# Side-chain preferences of a nanobody against an anti-sigma factor antagonist

The target was an anti-sigma factor antagonist from Planctomycetota.

Target sequence: MPYSLSKHGAAVVAHLTGTVSGSDWVKLIDDLDELIGRGPSRVVLDLTDLESIDSSGLGSIVQLVSRCRMRGSAVGIANPNAFVTGVLEVTRLDQWIGVSKTVDQAIADVGMTS

Starting nanobody, numbered sequentially along its chain: QVQLQESGGGLVQAGGSLRLSCAASGNTSRIYVMGWYRQAPGKEREFVAAILSVGITFYADSVKGRFTISRDNAKNTVYLQMNSLKPEDTAVYYCASNLTDYWGQGTQVTVSS

Predicted complex (target, then binder):
């Protein structure tokens, strides 16, 4: 299973693992979009176990952040590895999306923005 | 503050082309993503295309292969080249900085059969 969703207070944490395909990203966005529309509007992408990200994944993150922010929701990224961190820095997405070293820090950060 | 000004909309026959422009002004140093949305009457606003400050592009499936987003960083301007237009592309097209922070007023695109 390339991802799982869990609730941590008012936040939803999406834990991504291994290699996530373009179709997995589409499904994740749909699941989060449905869940955000029903309940908490704070989202953390836990990238602890994500090995890499391709252009499909970057586009999916951009669309997710856009959808969340259009609804007044906050979204953050937690604990990307060195490769994923480098991609976020080169694309400057780390300047647009909050990045934290731990899931707990990311949860705290998204809670403060709402 | 960021101001966005769209231009280039209009009436065009099916199969034709239009090029939209979106000029950004004001405090543009924190614009990381520029993009286009569109809204047809009675429908929700939908994503069309986005471009990152570093030039990476993304498209909605419905426009992929027909539309091209590009940017001129020196002018802080983003373009949407729309080719092979279809009547279902008829909508008001909105430019957005960071996709949700600031919106233009929109430009109408009408594609007649």
């Amino acid at each position: 299973m390339p991802y799982s969703l869990s609730k941590h207070g008012a936040a939803v944490v999406a834990h991504l693992t291994g290699t996530v395909s373009g179709s997995d990203w589409v499904k994740l966005i749909d699941d989060l979009d449905e869940l955000i529309g029903r309940g908490p509007s704070r989202v953390v992408l836990d990238l602890t176990d994500l090995e890499s990200i391709d252009s499909s994944g970057l586009g999916s993150i951009v669309q997710l952040v856009s959808r969340c922010r259009m609804r007044g929701s906050a979204v953050g990224i937690a604990n990307p590895n060195a490769f994923v961190t480098g991609v976020l820095e080169v694309t400057r997405l780390d300047q647009w999306i909050g990045v934290s070293k731990t899931v707990d820090q990311a949860i705290a950060d998204v809670g403060m923005t709402s | 503050q960021v101001q966005l000004q769209e231009s280039g909309g209009g009436l065009v026959q099916a199969g034709g082309s239009l090029r939209l422009s979106c000029a950004a002004s004001g405090n543009t140093s924190r614009i990381y993503v520029m993009g286009w949305y569109r809204q047809a009457p009675g429908k929700e606003r939908e994503f069309v295309a986005a471009i990152l400050s570093v030039g990476i592009t993304f498209y909605a499936d419905s426009v992929k292969g027909r539309f091209t987003i590009s940017r001129d960083n020196a002018k802080n301007t983003v373009y949407l080249q729309m080719n092979s237009l279809k009547p279902e592309d008829t909508a008001v097209y909105y430019c957005a900085s960071n996709l949700t922070d600031y919106w233009g007023q929109g430009t109408q695109v009408t594609v007649s059969s």

All structures and binding outcomes described here came from computation rather than experiment.

## CDR1 and CDR3 at the target's Trp96

According to the model, N98L probably lowered affinity sharply. The binder's Asn98, in CDR3, had rested against the target's Trp96. Leucine would ordinarily suit an indole neighbor, but the variant could not be docked reliably, and the contacts offered no explanation. The starting design remained the parent, the best design so far and the basis for the next variant.

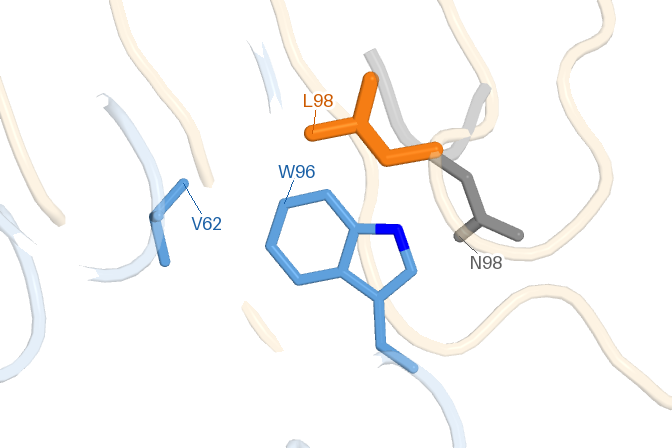
The N98L swap near target Val62 and Trp96, with the old side chain in gray, the new one in orange and target residues in blue. Only one of the repeated predictions is pictured each time, with dashes for its possible hydrogen bonds; the discussion ignores those that don't recur across predictions.

The Y32L+L99M variant had a looser predicted grip than the parent. The binder's Tyr32, in CDR1, had lain across target Arg92, Gln95 and Trp96, while its Leu99 had met target Ser66. No dependable complex emerged, and either the lost ring or the more flexible methionine could have been responsible.

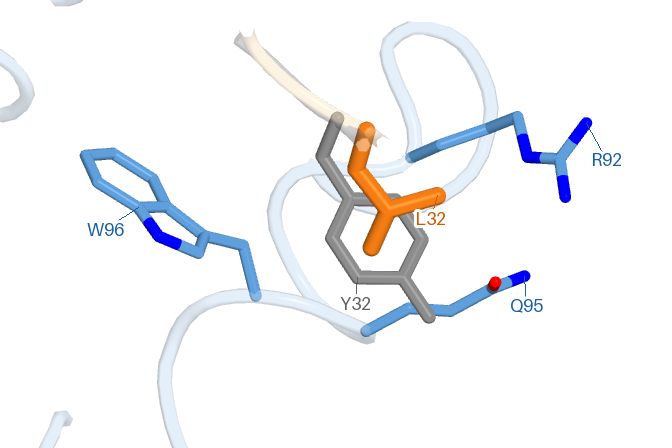
The Y32L swap beside target Arg92, Gln95 and Trp96.

Once Y32R+V33T+S53R was in the sequence, computed affinity was much lower. In the parent, Val33 had joined Tyr32 against target Trp96, and Ser53 had only grazed target Thr91 and Arg92. The variant's placement was uncertain, but two new arginines near the target's Arg92 may have caused repulsion.

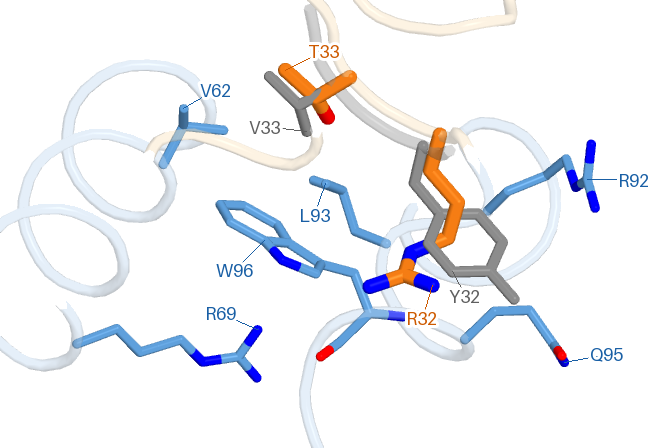
Y32R and V33T laid onto the parent's pose, with target residues including Arg92, Leu93, Gln95 and Trp96.

## CDR2 and the nonpolar patch around the target's Thr91

Against the parent, L52K+F58W was predicted to be far weaker. The binder's Leu52 had covered target Thr91 and Leu93, and its Phe58 had sat on the helix bearing target Leu58, Gly59 and Val62. The model found no convincing arrangement, perhaps because a charge suited the first site poorly or an indole crowded the second.

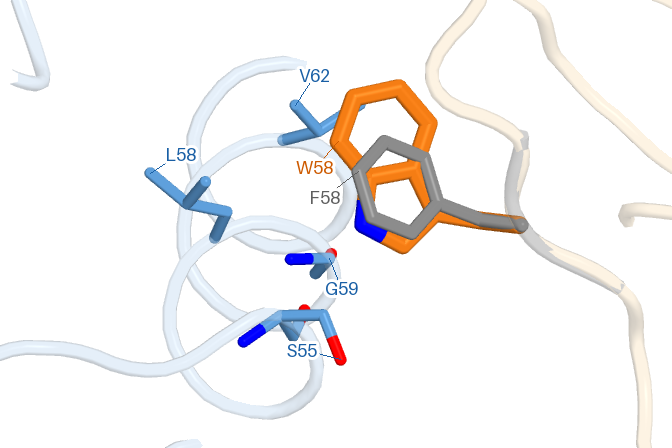
F58W laid onto the parent's pose, near target Ser55, Leu58, Gly59 and Val62.

The modelled effect of L52P alone was unfavorable for binding. Proline shortened the side chain that had reached target Thr91 and Leu93, and it restricted the CDR2 backbone. With no reliable pose, the cause remained unclear, although this parent apparently could not accommodate the swap.

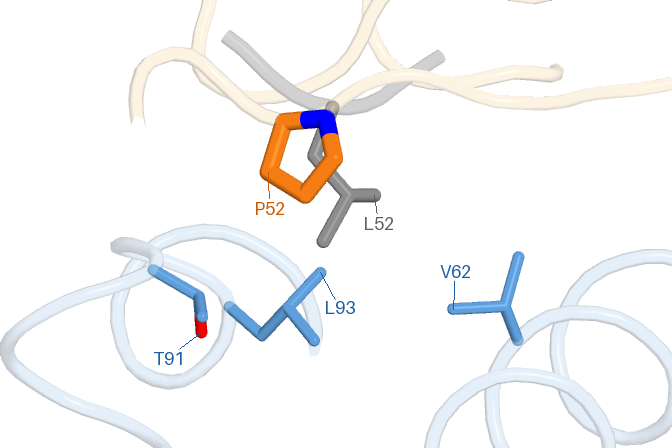
The L52P swap near target Val62, Thr91 and Leu93.

V54K+N98T was predicted to make the nanobody bind much worse. The binder's Val54 had touched target Thr91, and its Asn98 had touched target Trp96. Lysine added positive charge near the target's Arg92 and threonine put a branch beside the CDR3 backbone, but the uncertain complex left their contributions unresolved.

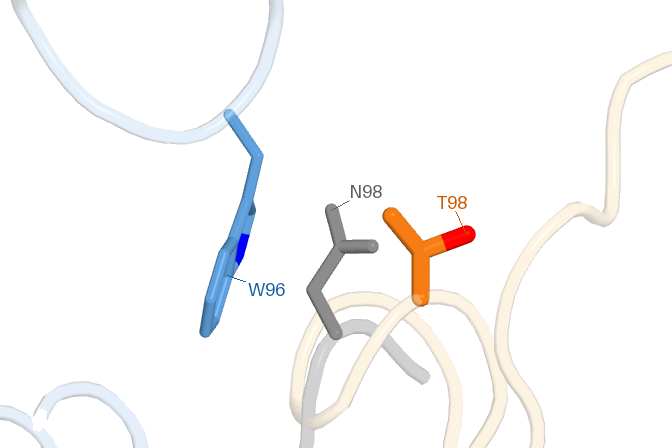
The N98T swap beside target Trp96.

## The loops facing the target's Arg92 to Trp96

In the model, Y32L by itself probably reduced affinity. The binder's Leu32 still met target Gln95 and Trp96 but no longer reached Arg92. This suggested that tyrosine's long, flat side chain was useful against the arginine, and that this swap could have sufficed for the earlier loss with Y32L+L99M.

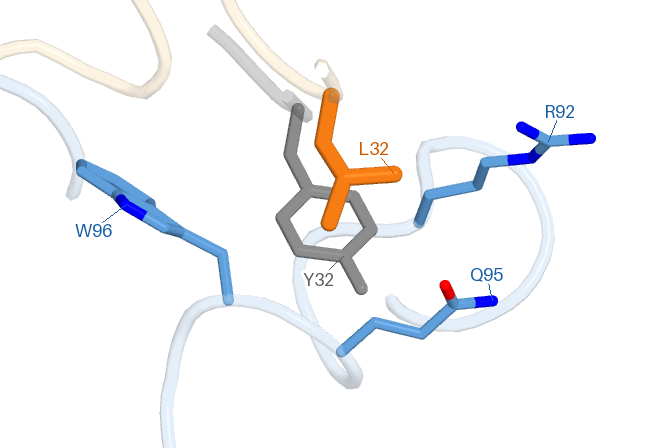
Y32L on its own, with target Arg92, Gln95 and Trp96.

The V33M+F58L+N98L variant had a tighter predicted grip and became the parent. The binder shifted on the target, and position 33, now methionine, moved from target Trp96 to Arg92 and Leu93. The binder's Leu58 retained phenylalanine's contacts and added target Ser55, while its Leu98 lay against target Trp96 and formed a backbone hydrogen bond with it.

In the framework, Glu44 gained a salt bridge with target Arg71, and Tyr37 and Phe47 gained packing against target Ser66 and Val62, respectively. The binder's Tyr32 left target Gln95 and Trp96, and its Val54 left Thr91. Since N98L had fared badly alone, its acceptance here probably depended on its companions and the new pose.

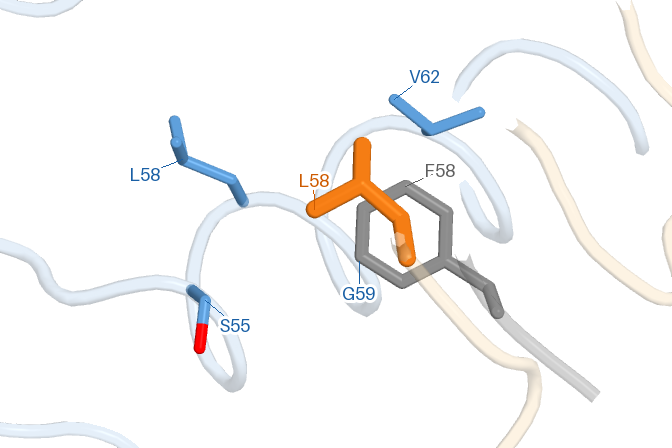
The F58L swap beside target Ser55, Leu58, Gly59 and Val62.

With Y32F+L99I in the sequence, expected affinity was lower. The binder's Phe32 kept the contact with target Arg92. Its Leu99 had by now come to span target Gln95 and Trp96, but isoleucine reached only Trp96, and Met33 also lost target Arg92. Either the missing hydroxyl or the altered branching may have loosened the fit.

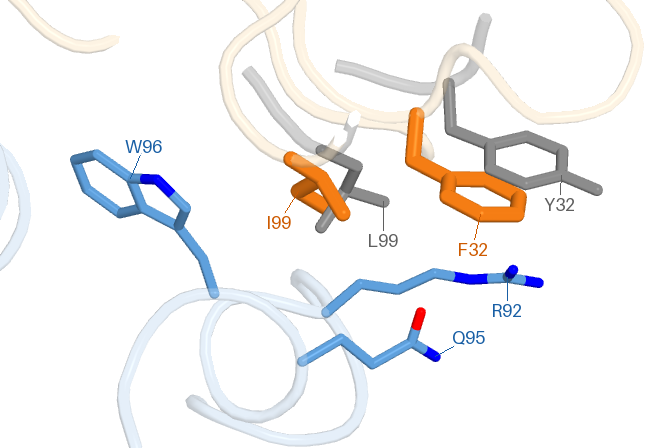
L99I and Y32F with target Arg92, Gln95 and Trp96.

Compared with the parent, L52P+S53D was far stronger in the prediction, and both swaps were carried forward. The binder's Asp53 preserved serine's packing against target Arg92 and added a salt bridge to it, while Pro52 kept target Thr91 but gave up Leu93. The binder's Leu99 gained target Arg92, its Met33 lost that contact, and its Leu58 lost target Val62.

Charge pairing was a plausible source of the gain, possibly helped by a stiffer loop. However, S53D was never tested alone, and the earlier loss with L52P had occurred in a different parent.

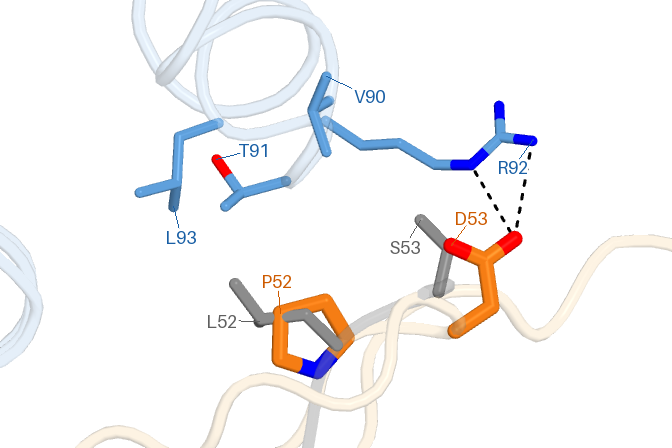
S53D and L52P beside target Val90, Thr91, Arg92 and Leu93.

The computed effect of D53A+V54Q+L99W was strongly unfavorable, and no trustworthy pose resulted. Alanine removed the carboxylate paired with target Arg92, and glutamine replaced a valine that had rested on target Val90. Tryptophan added bulk where leucine had fitted among target Arg92, Gln95 and Trp96. Any of the three could have contributed.

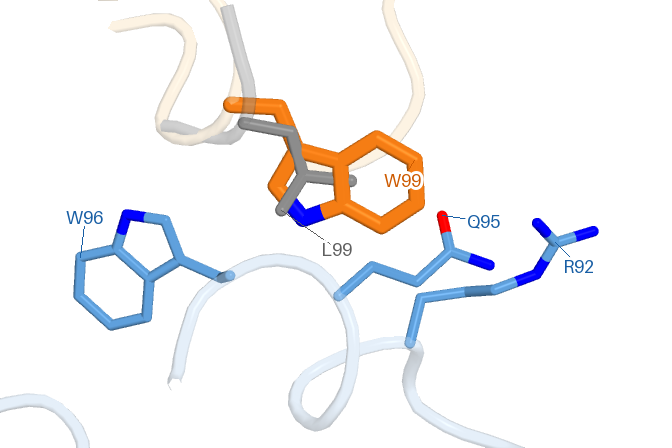
The L99W swap near target Arg92, Gln95 and Trp96.

## Packing around the target's Ser55 and Arg92

Y32S+I56V made the nanobody bind much worse in the model. The binder's Ser32 only brushed target Arg92, and Val56 only skimmed the target's Ser55, which isoleucine had packed against. The binder's Val54 lost target Val90, and its Leu58 lost target Ser55 and Gly59. New contacts from Met33 to target Arg92 and from Phe47 to target Gly59 evidently did not offset the smaller side chains.

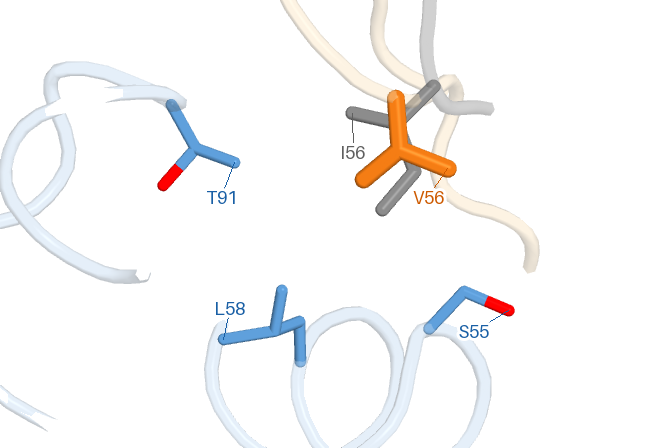
The I56V swap near target Ser55, Leu58 and Thr91.

By the model's estimate, D53F+L99V probably lowered affinity greatly. The binder's Phe53 made no lasting contact, so the salt bridge disappeared, and Val99 scarcely reached target Gln95 and Trp96. Farther away, the binder's Leu58 left target Ser55, and hydrogen bonds from its Asp61 backbone to target Gln63 and its Lys64 to target Ser56 were lost. The disturbance thus appeared to spread across the interface.

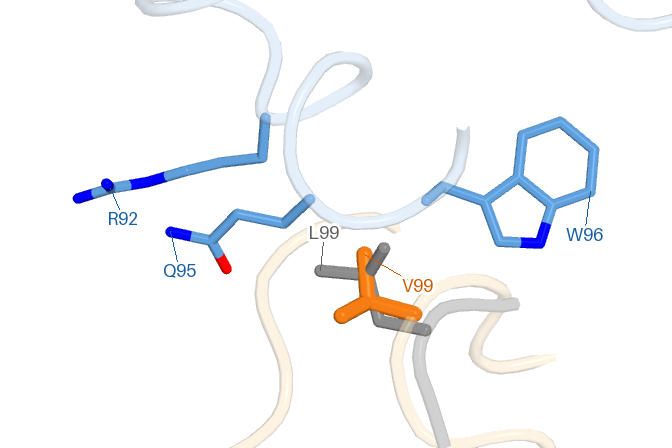
The L99V swap near target Arg92, Gln95 and Trp96.

The predicted grip of L98V+L99G was far looser than the parent's. Both CDR3 leucines had lain against target Trp96, with Leu99 also covering Arg92 and Gln95. Shortening one side chain and removing the other presumably stripped away much of this packing, although the variant could not be placed with confidence.

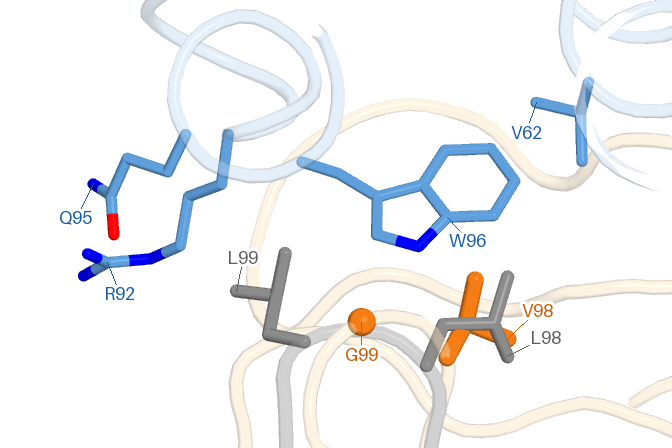
L99G and L98V laid onto the parent's pose, with target Val62, Arg92, Gln95 and Trp96.

Once D53N+I56T was introduced, modelled affinity fell steeply, and the binding mode became uncertain. Asparagine kept roughly the shape of aspartate without its charge toward target Arg92, while threonine offered target Ser55 a smaller, more polar partner. Either change might have accounted for the loss.

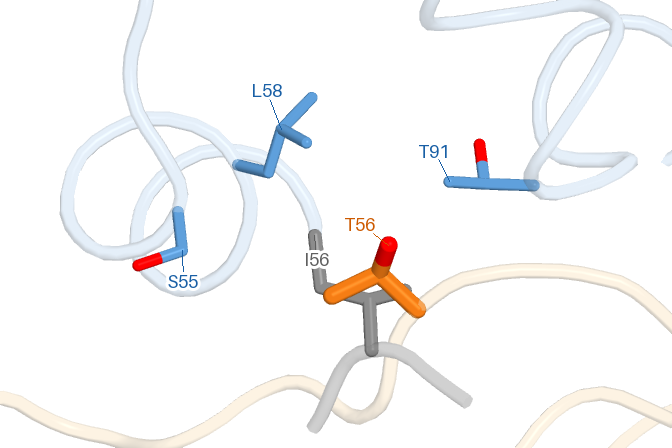
The I56T swap near target Ser55, Leu58 and Thr91.

Relative to the parent, M33I was predicted to be stronger, and it was retained. The binder's Met33 had been touching only target Leu93, whereas isoleucine met both Leu93 and Arg92, perhaps because its compact branch filled the space better. The binder's Asp53 lost its salt bridge to target Arg92, so that pairing was apparently not essential.

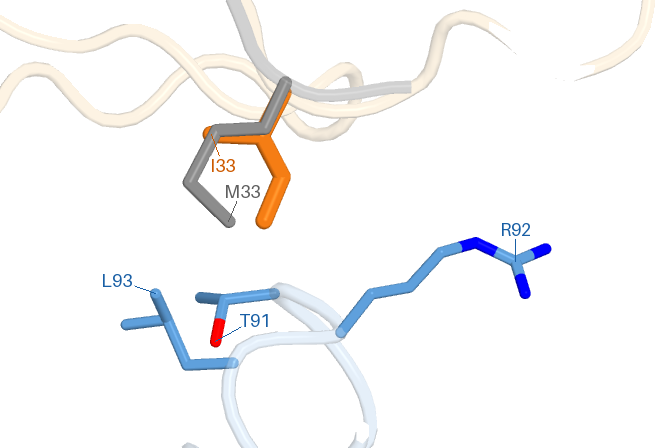
The M33I swap beside target Thr91, Arg92 and Leu93.

## The interface as a whole

The best design carried V33I+L52P+S53D+F58L+N98L. It was predicted to bind far better than the starting nanobody, with a confidently modelled interface.

Final sequence: QVQLQESGGGLVQAGGSLRLSCAASGNTSRIYIMGWYRQAPGKEREFVAAIPDVGITLYADSVKGRFTISRDNAKNTVYLQMNSLKPEDTAVYYCASLLTDYWGQGTQVTVSS

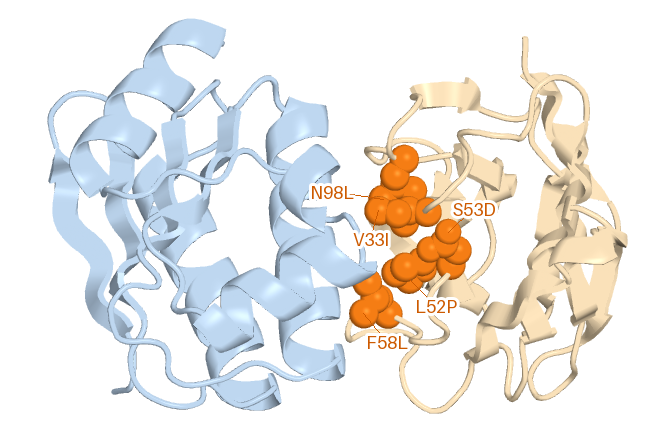
The final complex, with the target in pale blue, the binder in pale orange and side chains that differ from the start as orange spheres.

The predictions favored close, largely nonpolar packing along the target's Val90 to Trp96. On the binder, this meant tyrosine at 32 against target Arg92, isoleucine at 33 against Arg92 and Leu93, and leucines at 98 and 99 against Trp96. In CDR2, they favored Pro52 together with Asp53, Val54 and Ile56 at target Thr91, and leucine at 58 against the target's Ser55, Leu58 and Gly59.

The framework supplied the rest. Its Tyr37, Arg45, Phe47 and Trp103 covered target Val62, Gln63, Ser66 and Met70, while Glu44, the Asp61 backbone and Lys64 made polar contacts with target Arg71, Gln63 and Ser56, respectively. None of these binder positions was varied.

The predictions disfavored variants that added positive charge near the target's Arg92, shrank the binder's side chains at 32 or 56, or replaced its Asp53 or Leu99. Most of this evidence came from combined swaps, and both N98L and L52P were disfavored alone in the starting design, so each preference is best applied together with its neighbors.